The surface this nanobody covers lies toward the C-terminal end of its target, an antitoxin Xre-like helix-turn-helix domain-containing protein from Idiomarinaceae. It combines hydrophobic side chains from helices and a connecting loop with a more polar loop and the tail of the chain.

Target sequence: MSYALSVNPIVFKERNNAYTLNDDQVAVSRFKRILEEWGVQPALWANILVGISIQTIEAPEQKLDQRLTPDQRERLFLVASYDDALKALFLQEQHRREWIQNKHQSLDGYSPLDILTCGSLLAMDELNDYLQRIIRS

Starting nanobody: EVQLVESGGGLVQAGGSLRLSCAASGSSLSGGAARWYRQAPGKQRELVASINFDGTLKYVDSVKGRFTISRDNAENTLYLQMNSLKPEDTAVYYCWDALVALSFGDYWGQGTQVTVSS

Structure prediction before any mutation:
Amino acid sequence: MSYALSVNPIVFKERNNAYTLNDDQVAVSRFKRILEEWGVQPALWANILVGISIQTIEAPEQKLDQRLTPDQRERLFLVASYDDALKALFLQEQHRREWIQNKHQSLDGYSPLDILTCGSLLAMDELNDYLQRIIRS
Amino acid sequence: EVQLVESGGGLVQAGGSLRLSCAASGSSLSGGAARWYRQAPGKQRELVASINFDGTLKYVDSVKGRFTISRDNAENTLYLQMNSLKPEDTAVYYCWDALVALSFGDYWGQGTQVTVSS
Repeated sequence: MSYALSVNPIVFKERNNAYTLNDDQVAVSRFKRILEEWGVQPALWANILVGISIQTIEAPEQKLDQRLTPDQRERLFLVASYDDALKALFLQEQHRREWIQNKHQSLDGYSPLDILTCGSLLAMDELNDYLQRIIRS
Repeated sequence: EVQLVESGGGLVQAGGSLRLSCAASGSSLSGGAARWYRQAPGKQRELVASINFDGTLKYVDSVKGRFTISRDNAENTLYLQMNSLKPEDTAVYYCWDALVALSFGDYWGQGTQVTVSS
């Protein structure tokens, strides 16, 4: 049995090396706007974007002075992917907010917010896989 | 506890019409994306019609001009109007709703049987 990687290591490195500080600042600003739309309290933001302070997330143009790690960029990518997926299913912000915050049987009784704030990038990737399957169903 | 309940199927002669209905019990249907699927014996479930998140309607080619998907938010009901029915439309029909799917995963109701005789 052959094993196929879901991530190409060379492409991953090249993509991350291409990001500038300004690109990272813009991505963090988008992350903040998405979490505000979902009604996620600022106290939880640093639990999702691990290693970046709430103060930096609030004002990345002024306070983010180092390039993000690849782990941090993947977290930003996944949050943006959830936002795109939910907007493909619901026009109204309230429906998207409710799904993010409410507990669901399909997620073993956890909410997407529980998954996002637990600190595991693997759990965030699994949630993304779940969303992508529902959209394509 | 949530159930999707499809109804309105039956036996009809070719050229006839049926209107299918879908209601949720234990939850409301969302104002988001909604779909009808069908499954003929021995075949995979296939998409028939959809309402996208922005209200845009799509249909599989074989039913365009004959079927109409619609939703009544006040009645919390999804519909499929099926006109000019053909024997190849014979299948069990299932509804799909984005909120139900996202909250309960791989859940399907019992469906409603449509049988079109020549």

Residues are numbered sequentially along each chain, without an antibody numbering scheme. All structures and binding effects here are computed, and only experiments could confirm them. Each variant is made from and compared with the reference, the best design up to that point. Mutations are always in the binder.

Problem. What happens with N to L at position 52 in CDR2, together with L to E at position 99 and L to F at position 102 in CDR3?

Solution. The result is a large predicted loss, with no reliable placement of the binder. In the reference, binder L99 rests on target F90, and L102 nestles among target L89, F90, W99 and I134, while N52 has no lasting contact. A charge beside F90 or a rigid ring at 102 could be responsible, but their effects cannot be separated.

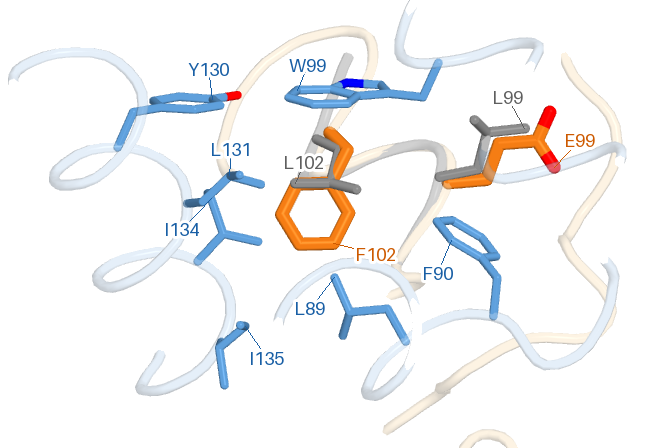
L102F and L99E laid onto the earlier design's pose near target L89, F90, W99 and I134, with old side chains gray, new ones orange and target residues blue. Dashes in these pictures mark polar contacts in a single prediction; the discussion ignores those that don't recur across predictions.

Problem. How does R to T at position 35, in CDR1, affect the design?

Solution. It is predicted to impair binding severely, and the docking becomes uncertain. Binder R35 hydrogen-bonds to the backbone of target I135 and S137, at the end of the chain. Threonine is probably too short to reach it.

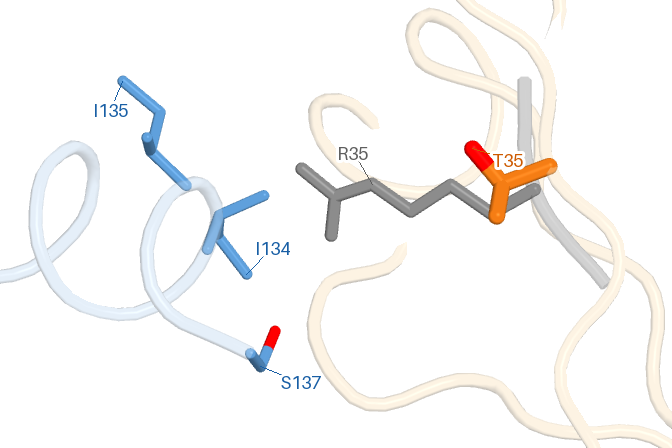
R35T with target I134, I135 and S137.

Problem. What follows from L to N at position 102 alone?

Solution. A large loss is predicted, and no dependable pose emerges. Asparagine is close to leucine in size, but its amide needs hydrogen-bond partners. The hydrophobic side chains of target L89, F90, W99 and I134 would likely shield it from water with little compensation.

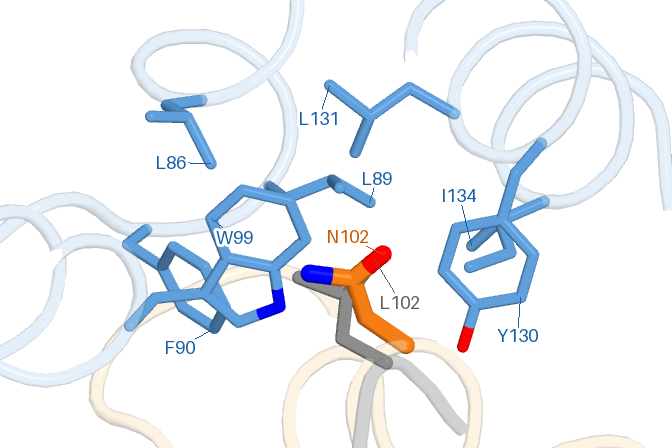
L102N with target L89, F90, W99 and I134.

Problem. Consider G to D at position 32 in CDR1, with S to F at position 103 and F to E at position 104 in CDR3. What is the effect?

Solution. This variant is predicted to impair binding, and its placement is unreliable. Binder G32 grazes target L89 and F90, S103 hydrogen-bonds to target H104 and the backbone of Q105 and S106, and F104 leans on target Q105. The mutations add two charges and replace a small polar group with a ring, any of which might disturb the fit.

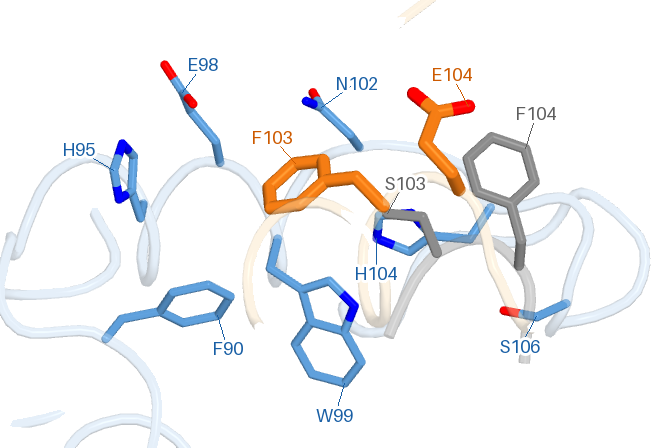
S103F and F104E with target residues including W99, H104 and S106.

Problem. How does the binder fare with L to W at position 99 and S to T at position 103?

Solution. The pair is predicted to improve binding and becomes the reference. Where binder L99 met only target F90, the tryptophan also reaches E98 and the target's own W99. Binder T103 keeps the backbone bonding to target S106 but gives up the contacts with H104 and Q105. The broader aromatic surface is a plausible source of the gain, though neither mutation is tested alone.

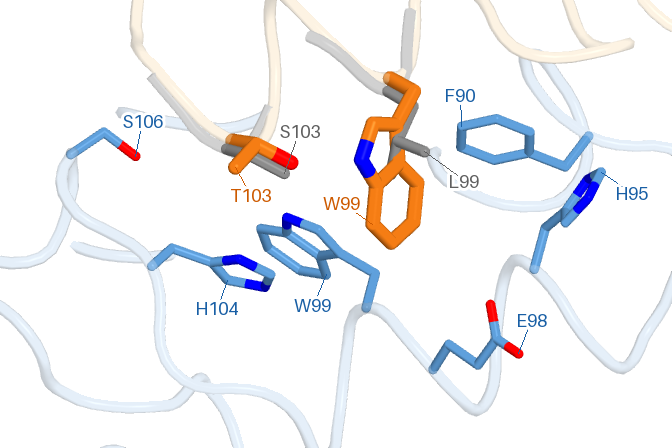
S103T and L99W with target F90, E98, W99, H104 and S106.

Problem. What comes of adding two hydroxyls, through F to Y at position 53 in CDR2 and A to S at position 98 in CDR3?

Solution. The predicted loss is large, and the complex cannot be modelled with confidence. Binder F53 lies along target A88, L89, F90 and L91, and A98 sits against L89 and F90. Either hydroxyl might be poorly accommodated on this nonpolar stretch.

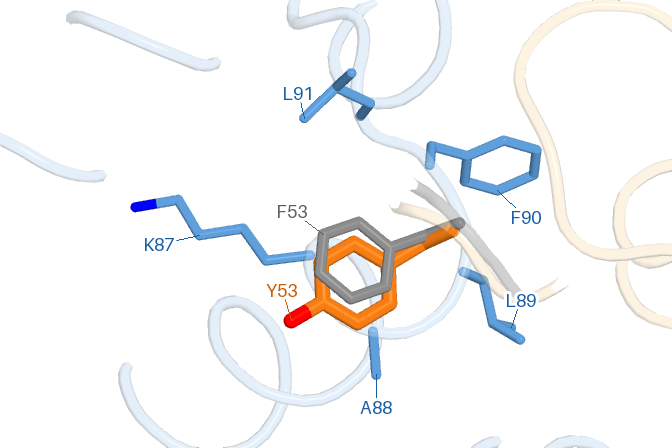
F53Y with target K87, A88, L89, F90 and L91.

Problem. What about G to L at position 31 with G to S at position 32, both in CDR1?

Solution. These mutations are predicted to impair binding heavily, leaving the pose unresolved. Binder G31 only brushes target H95, and G32 brushes L89 and F90, so lost contacts explain little. The loop may need glycine's backbone freedom, or there may be no room for side chains.

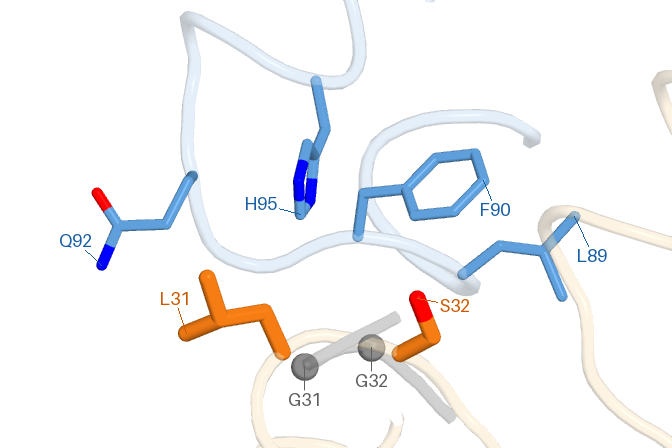
G31L and G32S with target L89, F90, Q92 and H95.

Problem. Where do A to G at position 98 and L to E at position 102 leave the design?

Solution. They bring a large predicted loss and no trustworthy placement. Glycine removes the binder methyl group that meets target L89 and F90, while glutamate puts a charge in leucine's hydrophobic site. The earlier asparagine result suggests that the mutation at 102 could suffice, although the glycine may contribute.

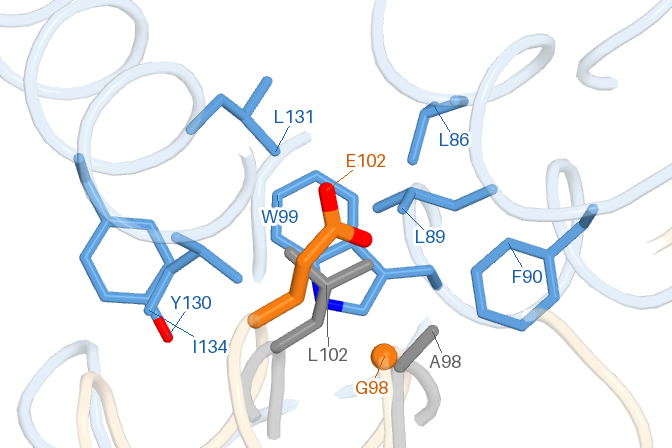
L102E and A98G laid onto the earlier design's pose, with target L89, F90, W99 and I134.

Problem. What does S to T at position 30, in CDR1, do?

Solution. Predicted binding is essentially unchanged, so the reference stays. Binder S30 skims target F90, whereas the threonine skims H95. Trading one marginal contact for another seems to matter little.

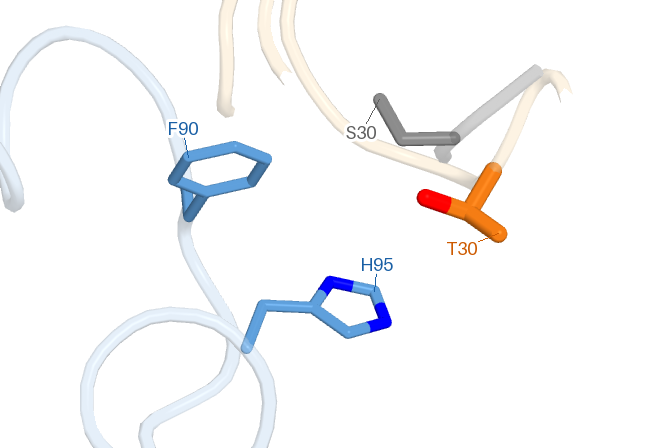
S30T with target F90 and H95.

Problem. Take W to L at position 96, W to F at position 99 and D to T at position 106, all in CDR3. How do they act together?

Solution. A large predicted loss follows, with the binder's position in doubt. Leucine cannot make the hydrogen bond from binder W96 to target S137, and phenylalanine offers less surface to target F90, E98 and W99. Binder D106 has only slight contact with target I134 and S137. No single cause can be assigned.

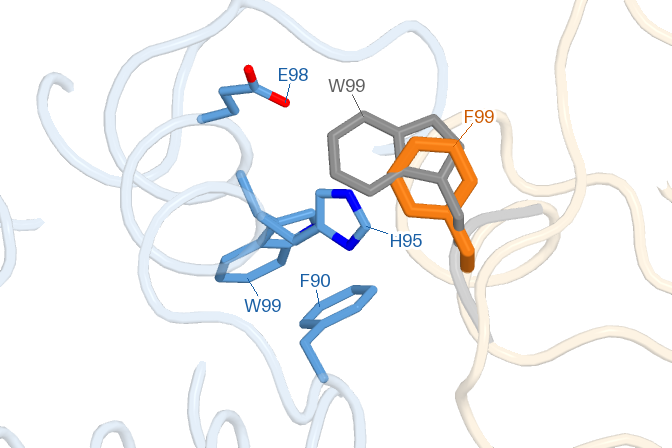
W99F with target F90, H95, E98 and W99.

Problem. What is the effect of F to Y at position 104 by itself?

Solution. It is predicted to impair binding. Both the old and the new binder ring lie against target Q105, so the contacts do not account for the difference.

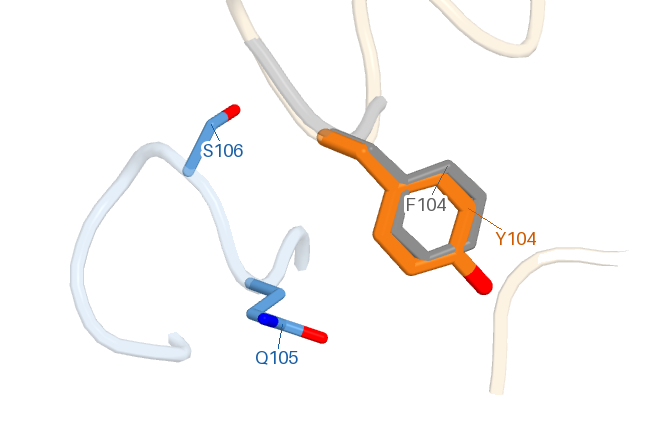
F104Y with target Q105 and S106.

Problem. How does A to Y at position 101 combine with L to M at position 102 in CDR3?

Solution. The combination gives a large predicted loss and an uncertain pose. Binder A101 hydrogen-bonds through its backbone to target Y130, and a bulky ring could crowd that approach. Methionine keeps position 102 hydrophobic but lacks leucine's branched shape, so either mutation could be at fault.

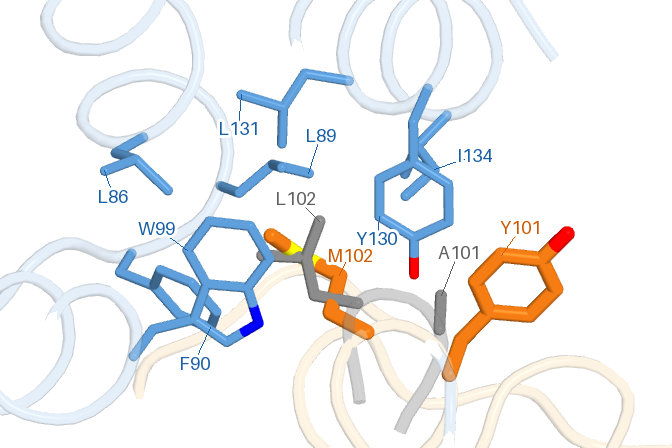
L102M and A101Y with target L89, F90, W99, Y130 and I134.

Problem. What happens when S to T at position 30 and F to Y at position 104 are joined by F to V at position 53?

Solution. This is a predicted gain, and all three mutations enter the reference. Binder V53 touches target A88, L89, F90 and L91, just as phenylalanine did, while T30 skims H95 and Y104 stays against Q105. Since T30 alone was neutral and Y104 alone unfavorable, valine is the likeliest contributor, perhaps through an easier fit. It is never tested alone, however, and the mutations may depend on each other.

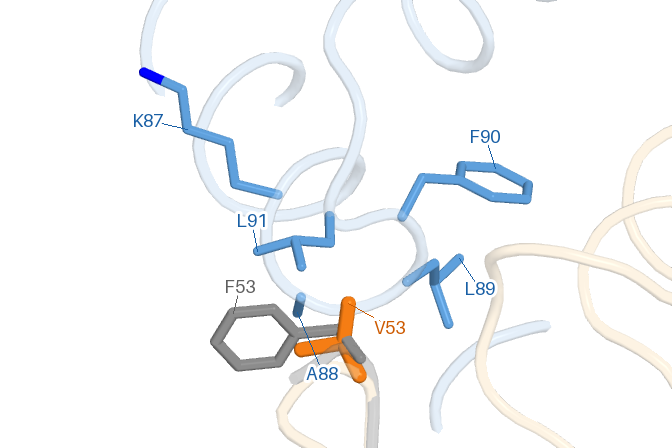
F53V with target K87, A88, L89, F90 and L91.

Problem. What results from A to L at position 33, in CDR1?

Solution. It is predicted to improve binding greatly, and this variant becomes the reference. Like alanine, binder L33 contacts target L89 and forms a backbone-to-backbone hydrogen bond with it, but the larger side chain probably fills the space better.

The surrounding interface shifts as well. Binder T30 settles against target H95, and R35 gains a hydrogen bond to the backbone of I134 and side-chain contact with S137. Binder W96 and framework residue Y37 lose their hydrogen bonds to target S137, which suggests that those bonds are dispensable.

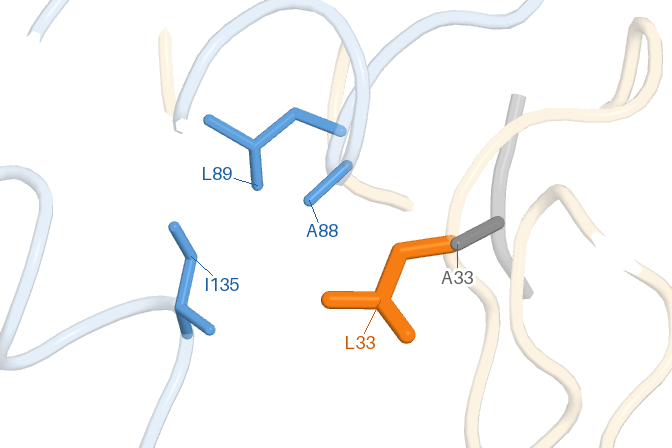
A33L with target A88, L89 and I135.

Problem. How does the design respond to A to M at position 98?

Solution. Methionine is predicted to impair binding sharply, and no convincing pose is found. Binder A98 already touches target L89 and F90. Because the replacement is also nonpolar, the likely difficulty is too little room for a long side chain.

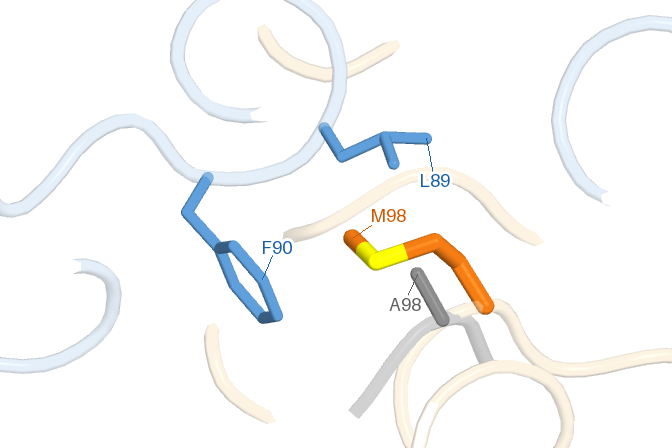
A98M with target L89 and F90.

Problem. What does R to H at position 35 do?

Solution. The predicted loss is large. Binder R35 hydrogen-bonds to the backbone of target I134 and I135 and lies against S137, whereas histidine only grazes S137. Elsewhere, binder V53 leaves target A88, W99 trades target H95 for E98, and the backbones of A101 and L102 bond to target Y130. These new contacts apparently cannot make up for arginine's reach to the target backbone.

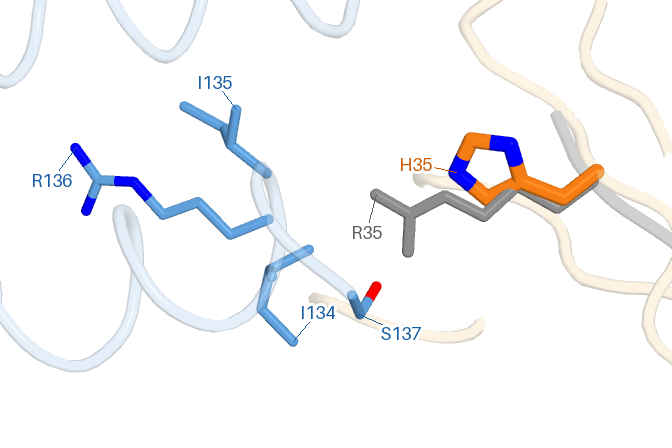
R35H with target I134, I135, R136 and S137.

Problem. What of R to Y at position 35 with Y to M at position 104?

Solution. This pair is predicted to impair binding strongly. Binder Y35 makes no persistent contact with the target, and M104 rests on target Q105 in place of the earlier backbone hydrogen bond. Binder V53 and W99 shift as in the histidine variant, and A101 gains contact with target Y130 and I134. Given the other results at 35, losing arginine is the probable cause, though methionine may share in it.

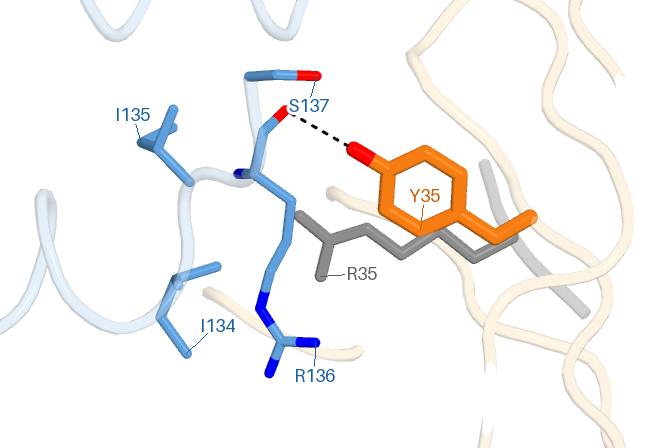
R35Y with target I134, I135, R136 and S137.

Problem. What is the outcome of G to R at position 32 with A to M at position 98?

Solution. A large loss is predicted, with no credible docking. Binder G32 lightly touches target L89, F90 and L91, and A98 sits against L89 and F90, so both mutations add bulk near the same patch. Methionine alone already gives a large predicted loss, which leaves arginine's own effect unknown.

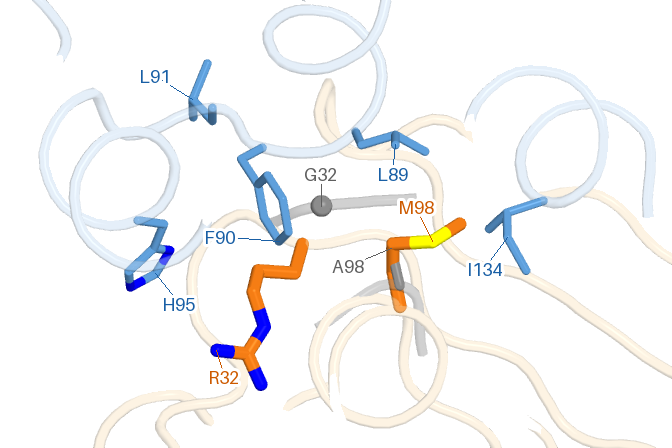
A98M and G32R with target L89, F90, L91, H95 and I134.

The best design overall is the variant that introduced L33. It also carries T30, V53, W99, T103 and Y104, and it shows a large predicted gain over the start, with a confidently modelled interface.

Final nanobody: EVQLVESGGGLVQAGGSLRLSCAASGSSLTGGLARWYRQAPGKQRELVASINVDGTLKYVDSVKGRFTISRDNAENTLYLQMNSLKPEDTAVYYCWDAWVALTYGDYWGQGTQVTVSS

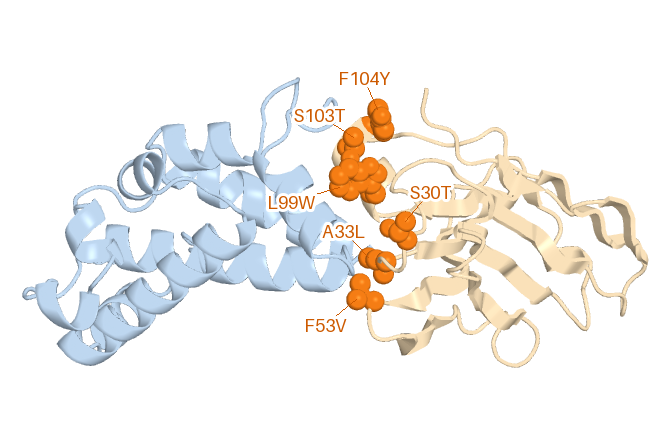
The whole final complex, with the target pale blue, the binder pale orange and side chains that differ from the start as orange spheres.

The predictions favor a binder that covers the target's hydrophobic patch around L89, F90, W99 and I134 with nonpolar side chains of well-matched size. That means leucine at binder positions 33 and 102 and a small alanine at 98. With less certainty, since they arrived with other mutations, it also means valine at 53 and tryptophan at 99.

At the polar edges, the predictions favor arginine at binder position 35, long enough to bond with the backbone of target I134 and I135. Binder positions 103 and 104 meet target Q105 and S106 through backbone hydrogen bonds, though tyrosine at 104 shows no benefit of its own.

The mutations to avoid, on this computed evidence, are polar or charged side chains at binder position 102, bulk at 98 and replacements for R35. The glycines at 31 and 32 are also best kept, although they were only ever changed in combinations.